Nanobody design against a Kitasatospora acyl carrier protein

A phenylalanine in a helix near the C-terminus marked the site on the target, an acyl carrier protein from Kitasatospora. All structures and outcomes here were computed predictions, and none was measured in an experiment. Numbering runs sequentially along each chain, not by an antibody scheme.

Target: MSDRTAVATAPQTTEQIRGWLLDRVAHYLGRPSADLAGHLPLSGYGRESVYTFALCADIERVLRVPVHPTVIWNIDTVDGLAAYLGFRSARR

Starting nanobody: QVQLQESGGGLVQAGGSLRLSCAASGNISSIAIMGWYRQAPGKEREFVAAIGNQPFIYYADSVKGRFTISRDNAKNTVYLQMNSLKPEDTAVYYCASNPNIYWGQGTQVTVSS

Backbone model:
Amino acid sequence: MSDRTAVATAPQTTEQIRGWLLDRVAHYLGRPSADLAGHLPLSGYGRESVYTFALCADIERVLRVPVHPTVIWNIDTVDGLAAYLGFRSARR
Amino acid sequence: QVQLQESGGGLVQAGGSLRLSCAASGNISSIAIMGWYRQAPGKEREFVAAIGNQPFIYYADSVKGRFTISRDNAKNTVYLQMNSLKPEDTAVYYCASNPNIYWGQGTQVTVSS
């Protein structure tokens, strides 16, 4: 366990991506991340059209996976999105 | 632990079709997404298709319109129907699942010109 700081700067695992996504969504909604649950529909919090483009930009910048807003709308949960992004960023 | 077993690979002439299968066993309730990657000799592994809990399905641009991914929940099996095959589709095709990435052993697909 030689460098915990490097892990914290860029999420790599599905679990790290999930936590990062919850933090980003909480930020856009102006709510504490404790108010969110990864299994609940993002559409249920409201305002998804307001933050969807920002979230796509953050995903591409941080995870290097281009994501169209329809991906966010179709998956509709943080847990599902984290699994998809982990799948897309998987390396051999 | 999740185990993935691919089948259905083989040799086919260009323009032909193959159907790949990936059967999942073990802790399958934890699987949110299954899909396919492929790796041609001397190339990096590339994404082909993914299917998740309804309703999402996604394809790489190079296979859209030719490949169809589907799922049989009763059999815990994902299929990749590959039509209009081209020599550049030649690769080892790997089934994969997420979260907690698991890989199958791979199945060879060879498309002759």

That phenylalanine, F87, was surrounded by nanobody residues I33, Y37, F47, A50, A96 and N98. On one side, CDR2 covered target V71, I75 and Y84; on the other, framework R45 met the target's tail, A90 to R92. Each mutant was made from the best nanobody so far, called the parent, and compared with it.

Mutant 1. N98→H changed a CDR3 asparagine that hydrogen-bonded to target T14 and the backbone of A83 and lay against G86 and F87. The model indicated impaired binding. The mutant could not be placed reliably on the target, so contacts offered no explanation, though the rigid imidazole may have fitted poorly against the helix.

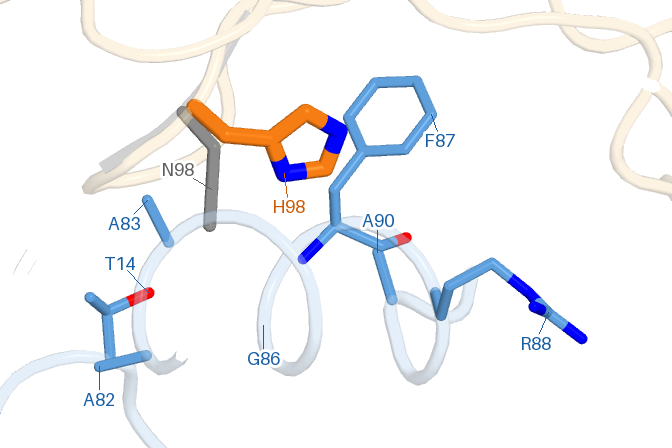
N98→H overlaid on the parent's pose near target T14, A83 and F87, with the old side chain gray, the new one orange and target residues blue. In every panel, a dashed line is a polar contact in that particular model; only those that persist from model to model count as bonds in the text.

Mutant 2. F56→R put a positive charge in place of a CDR2 ring that rested on target I75 and Y84. This pushed predicted binding downward. No dependable binding geometry emerged, but arginine was plausibly a poor match for those largely nonpolar side chains.

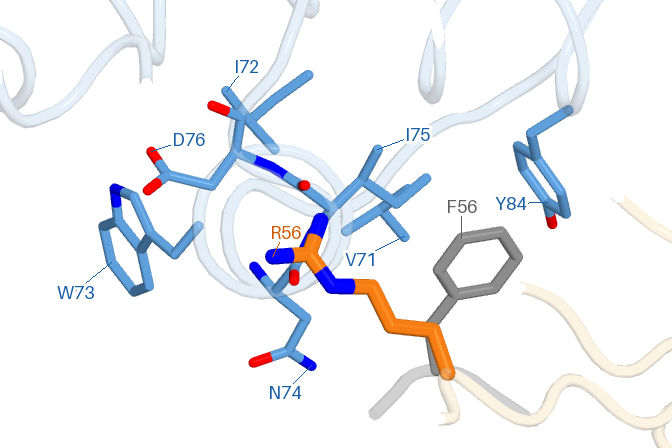
F56→R overlaid on the parent's pose near target N74, I75 and Y84.

Mutant 3. N98→Y placed a phenol where the asparagine touched target T14, A83, G86 and F87. The model left the interface about as strong as before, and the parent was kept. Tyrosine retained a hydrogen bond to target T14 and packed against G86, F87 and A90. The bond to A83 disappeared, as did nanobody P99's contact with T14, so gains and losses may have cancelled.

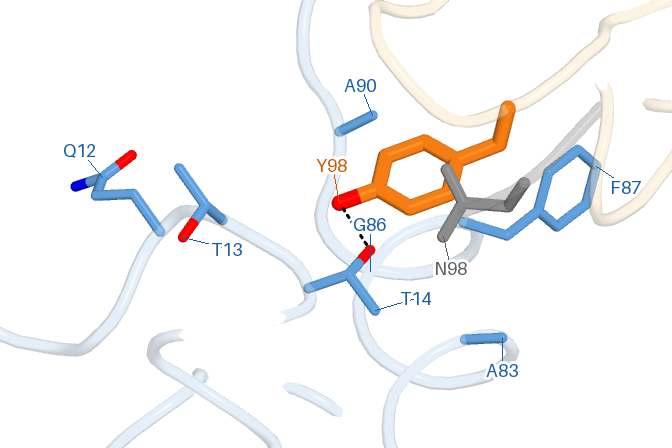
N98→Y with target T14, G86, F87 and A90.

Mutant 4. A96→I enlarged a CDR3 residue that touched target F87. Predicted affinity stood below the parent's. The complex was too uncertain to yield contacts; one possibility was that the branched side chain lacked room among this parent's residues.

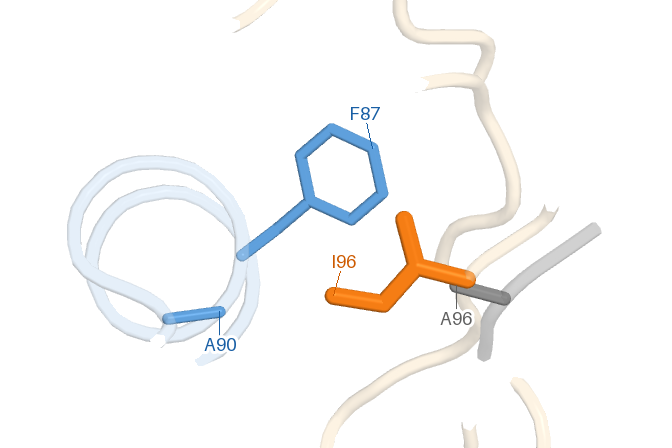
A96→I with target F87 and A90.

Mutant 5. I101→T made a CDR3 residue lying against target A90 smaller and more polar. The change largely spared computed affinity but was not adopted. Threonine only grazed A90, which suggested that close packing there contributed little.

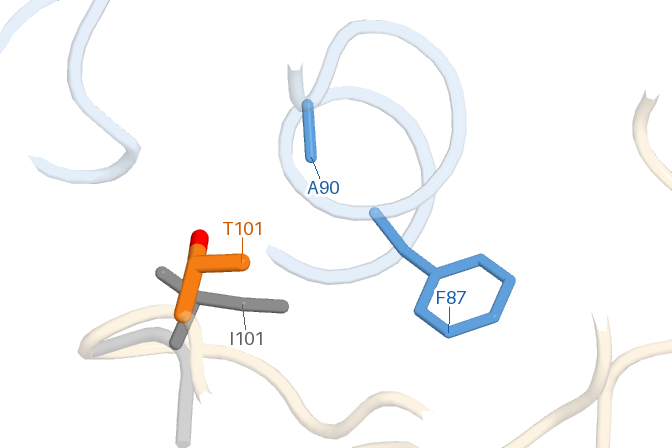
I101→T with target F87 and A90.

Mutant 6. N98→A removed the amide that bonded to target T14 and A83 beside G86 and F87. The mutant was predicted to bind far more avidly, and it became the parent. Alanine touched only F87, but neighboring nanobody P99 gained a backbone hydrogen bond to target T14 and packing on A83. The methyl group probably let CDR3 settle against the target in a way that asparagine, histidine and tyrosine did not. The gain came despite nanobody R45 now lying near the like-charged target R92.

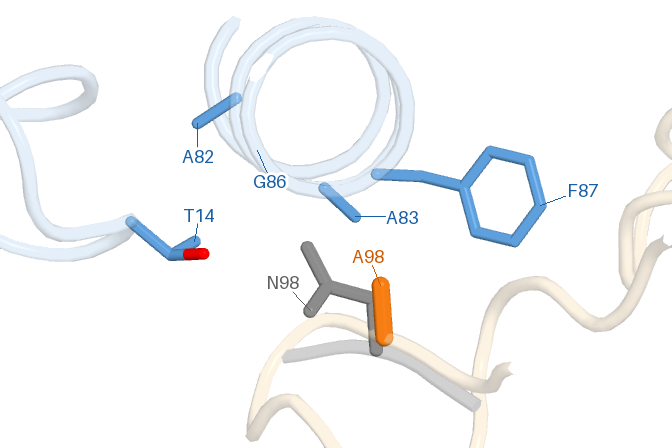
N98→A with target T14, A83, G86 and F87.

Mutant 7. G35→E added an acidic side chain at a CDR1 glycine that just brushed target F87. The model reported severely impaired binding. It found no trustworthy arrangement of the pair, perhaps because glutamate brought both bulk and charge into the space beside the ring.

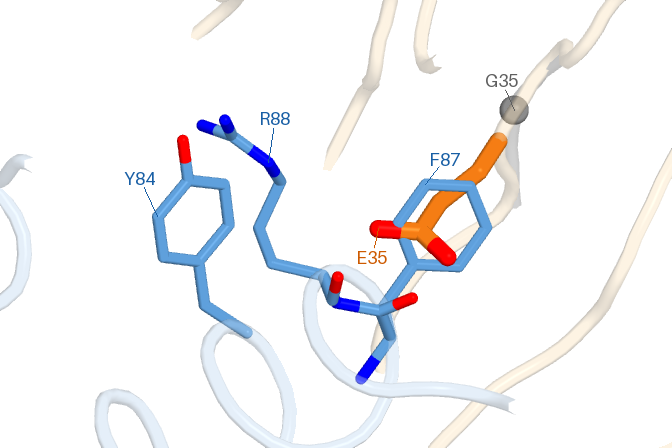
G35→E overlaid on the parent's pose near target Y84, F87 and R88.

Mutant 8. G35→N put a shorter, neutral side chain at the same glycine next to target F87. Predicted binding went sharply downward. The nanobody adopted a different pose, in which the asparagine made no lasting target contact. Charge alone therefore seemed unlikely to explain this position's sensitivity.

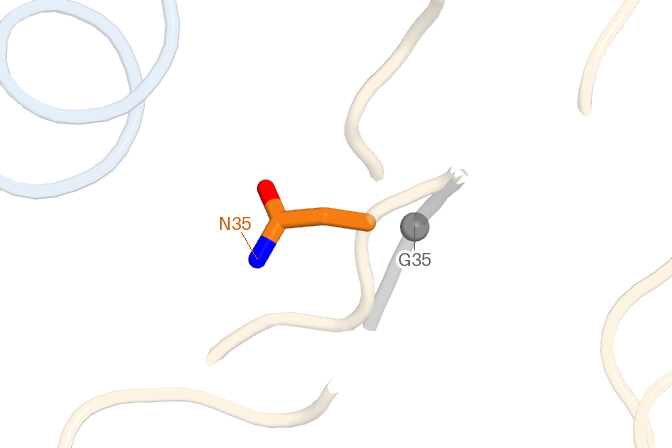
G35→N with the parent overlaid on the mutant's pose and no target residue near enough to draw.

Mutant 9. A96→F set an aromatic ring where alanine met target F87. According to the model, the interface weakened greatly. The nanobody sat differently, with the new ring against target V50 and F53, which suggested that it could not be accommodated beside F87.

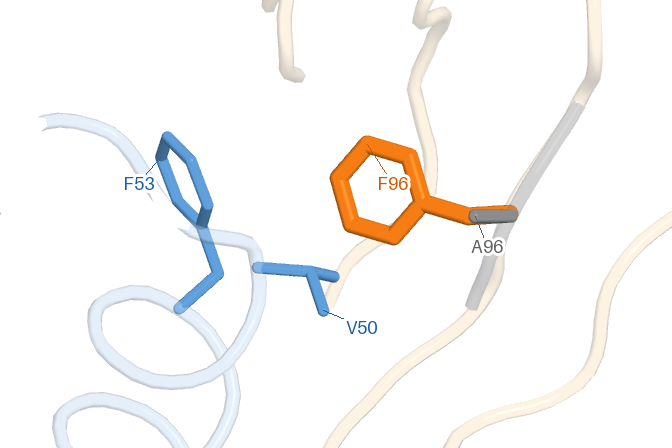
A96→F near target V50 and F53, with the parent overlaid on the mutant's pose.

Mutant 10. F56→Q exchanged the CDR2 ring, which in this parent rested on target I75, for a neutral amide. Computed affinity fell below the parent's. Glutamine made only glancing contact with target N74 and I75, so lost hydrophobic packing was the likely cost, as with arginine.

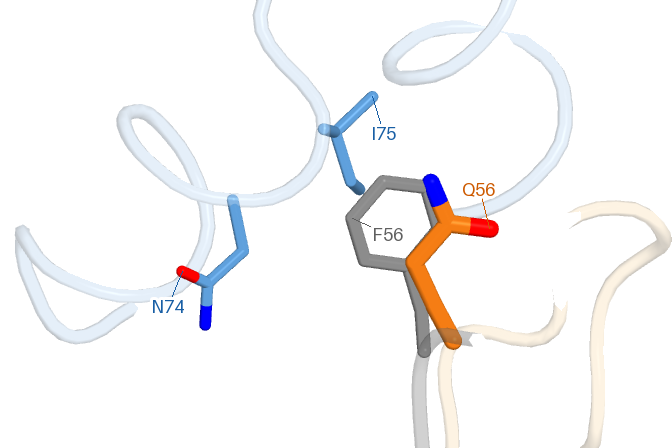
F56→Q with target N74 and I75.

Mutant 11. P99→I replaced the CDR3 proline that lay against target T14 and A83 and made a backbone hydrogen bond to T14. The change badly compromised predicted affinity. With no reliable complex to inspect, the cause stayed uncertain, but proline's ring may have held the loop in the shape those contacts required.

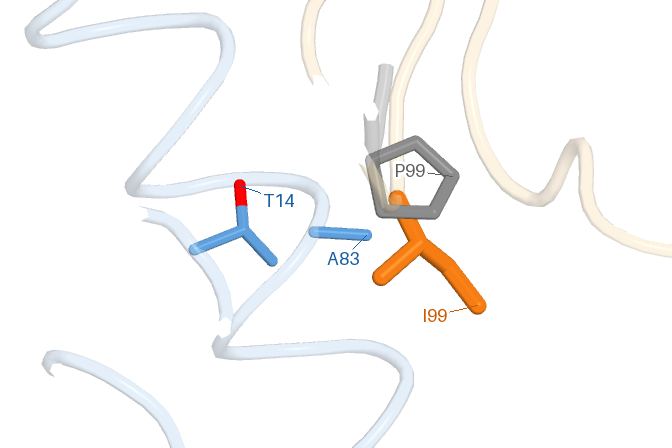
P99→I with target T14 and A83.

Mutant 12. A32→L lengthened a CDR1 residue that scarcely reached target A83. The mutant was expected to bind about as well as the parent, which was retained. Leucine packed against target D79 and A83, nanobody A98 also reached A83, and nanobody R45 lost its like-charge approach to target R92. These apparently helpful shifts did not explain the flat result.

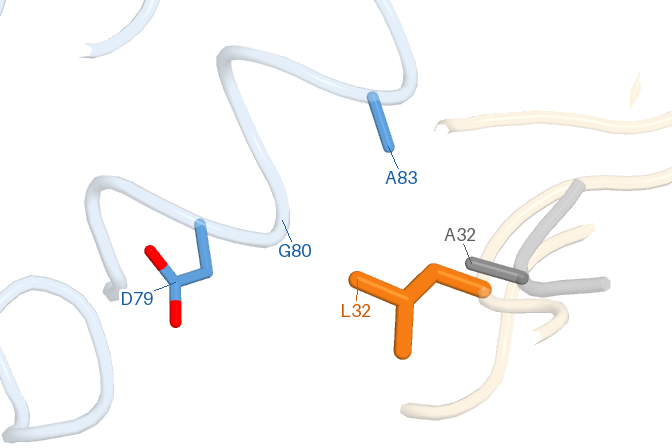
A32→L with target D79, G80 and A83.

Mutant 13. I33→L moved the branch point of a CDR1 side chain that spanned target A83, Y84 and F87. The model returned impaired binding. Leucine kept Y84 and F87 but lost A83, and framework Y94 lost its contact with target R92. Since the two side chains were similarly hydrophobic, shape probably made the difference.

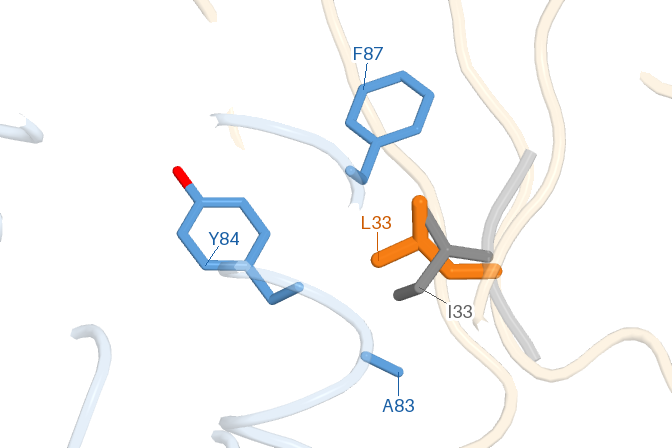
I33→L with target A83, Y84 and F87.

Mutant 14. G35→F introduced a large nonpolar ring at the glycine bordering target F87. It drove predicted binding steeply downward. The model settled on no credible complex. Acidic, neutral polar and aromatic replacements had all fared much worse than glycine, which pointed to a lack of space or a need for glycine's backbone freedom.

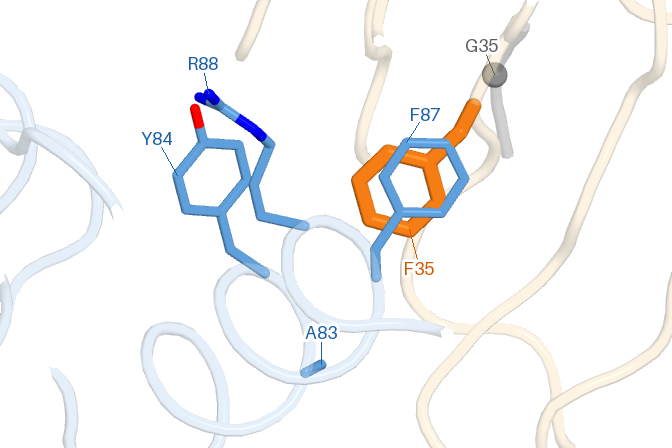
G35→F overlaid on the parent's pose near target Y84, F87 and R88.

Mutant 15. A96→I again enlarged the alanine touching target F87, now in a parent carrying A98. The model said the interface strengthened, and A96→I/N98→A became the parent. Isoleucine still contacted only F87, presumably filling the space beside it more fully than alanine without phenylalanine's bulk. The same change had lowered predicted binding in mutant 4, whose parent differed only at position 98, so removing the asparagine may have made room.

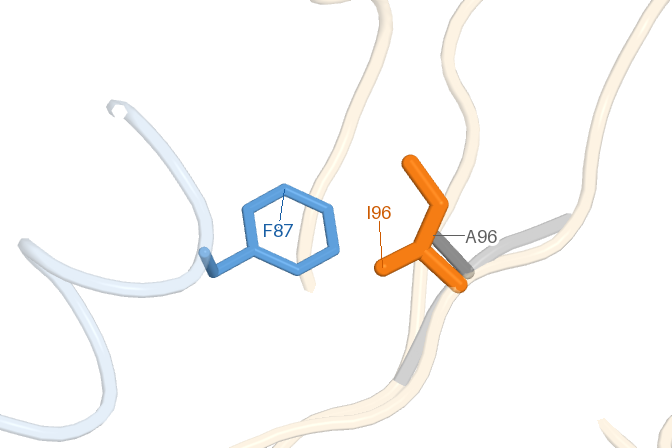
A96→I with target F87.

Mutant 16. Y58→F removed the hydroxyl from a CDR2 tyrosine that lay on target V71 and Y84 and hydrogen-bonded to N74. Predicted affinity stood level with the parent's, and tyrosine stayed. Phenylalanine lost the bond, kept both packing partners and added target I75. Either the bond was worth little or the extra packing offset its loss.

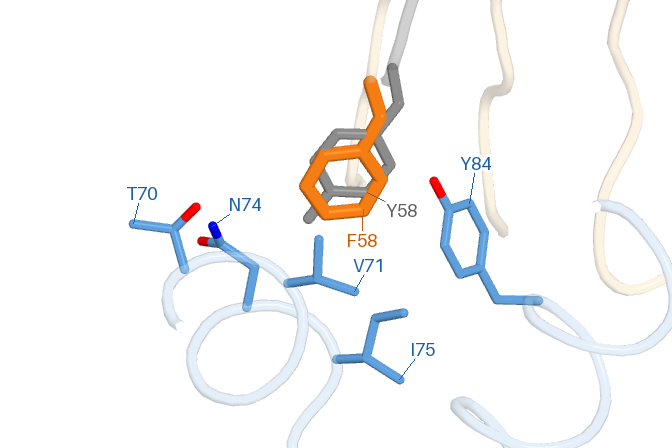
Y58→F with target V71, N74, I75 and Y84.

Mutant 17. F56→P replaced the CDR2 ring, which now contacted target I75 and Y84. The change compromised modelled affinity. Proline touched target N74 and I75 but not Y84. Like arginine and glutamine, it probably could not supply phenylalanine's broad nonpolar face, and it may also have constrained the loop.

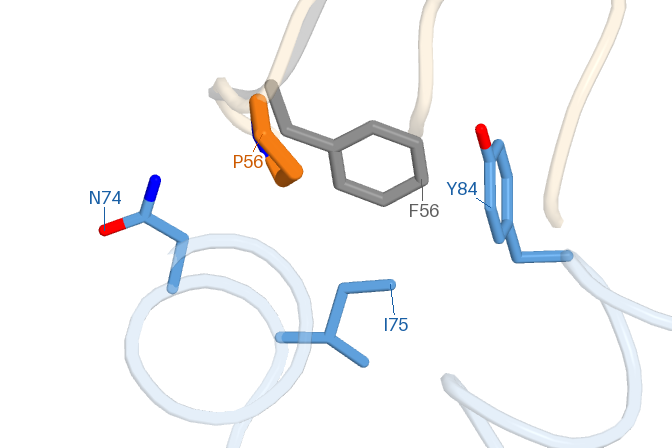
F56→P with target N74, I75 and Y84.

Mutant 18. A32→L extended the alanine that skimmed target A83, this time in the A96→I/N98→A parent. The mutant was predicted to bind about as avidly as that parent and was not carried forward. Leucine again reached target D79 and A83. Nanobody A50, F56 and A98 gained contacts with target Y84, V71 and A83 respectively, while nanobody Y58 lost Y84. Added contact alone again seemed a poor guide.

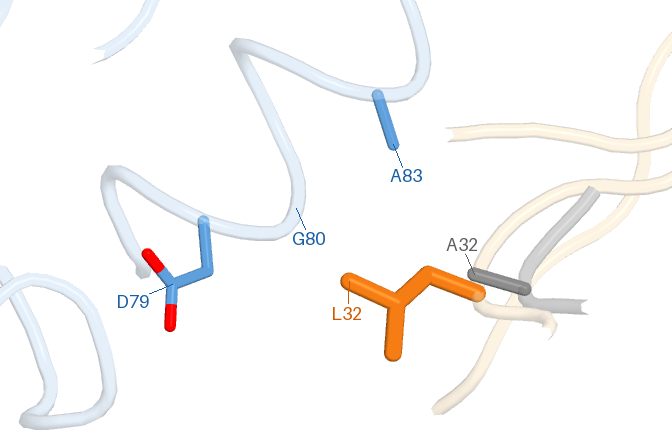
A32→L with target D79, G80 and A83.

Mutant 19. G52→L added a hydrophobic side chain at a CDR2 glycine with no consistent target contact. The model showed improved binding, and the change was kept. Leucine lay against target I75 and Y84, while nanobody F56 traded I75 for N74. The gain probably came from better coverage of that nonpolar patch.

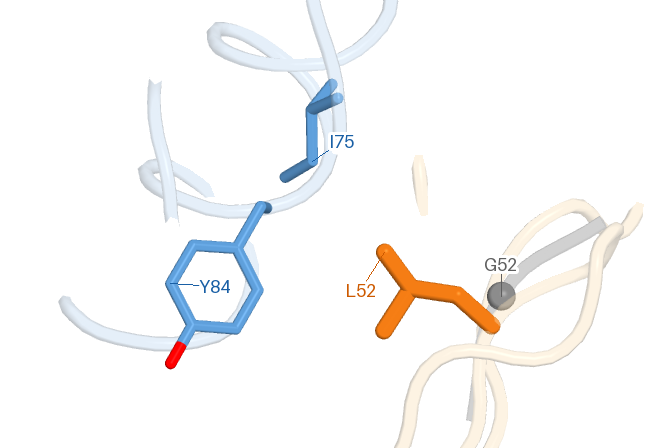
G52→L with target I75 and Y84.

The best design was G52→L/A96→I/N98→A, which had a confidently modelled interface and was predicted to bind far better than the starting nanobody.

Final nanobody: QVQLQESGGGLVQAGGSLRLSCAASGNISSIAIMGWYRQAPGKEREFVAAILNQPFIYYADSVKGRFTISRDNAKNTVYLQMNSLKPEDTAVYYCISAPNIYWGQGTQVTVSS

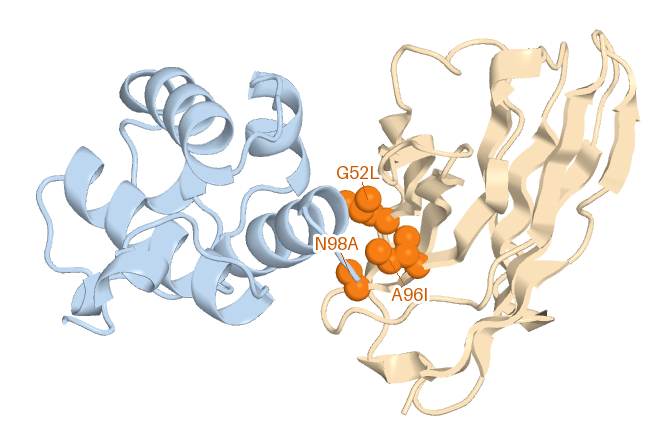
The whole final complex, with the target pale blue, the nanobody pale orange and the side chains of G52→L/A96→I/N98→A as orange spheres.

The predictions favored, above all, a close-fitting nonpolar pocket around target F87, formed by nanobody I33, Y37, F47, A50, I96 and A98, with Y37 also hydrogen-bonding to the target backbone at F87 and R88. Nanobody positions 37, 47 and 50 were never varied. Among the residues tried, the pocket did best with isoleucine at 33, glycine at 35, alanine at 98 and, once that alanine was present, isoleucine at 96. Beside it, the predictions favored proline at 99 against target T14 and A83, and leucine at 52 against target I75 and Y84. Phenylalanine was preferred at nanobody position 56, though it was tested only before L52 arrived, and either phenylalanine or tyrosine served at 58. Positions 32 and 101 tolerated the changes tried without gaining from them. The predictions argued against adding a side chain at 35, putting an aromatic ring at 96, or giving up the proline at 99 or the aromatic ring at 56.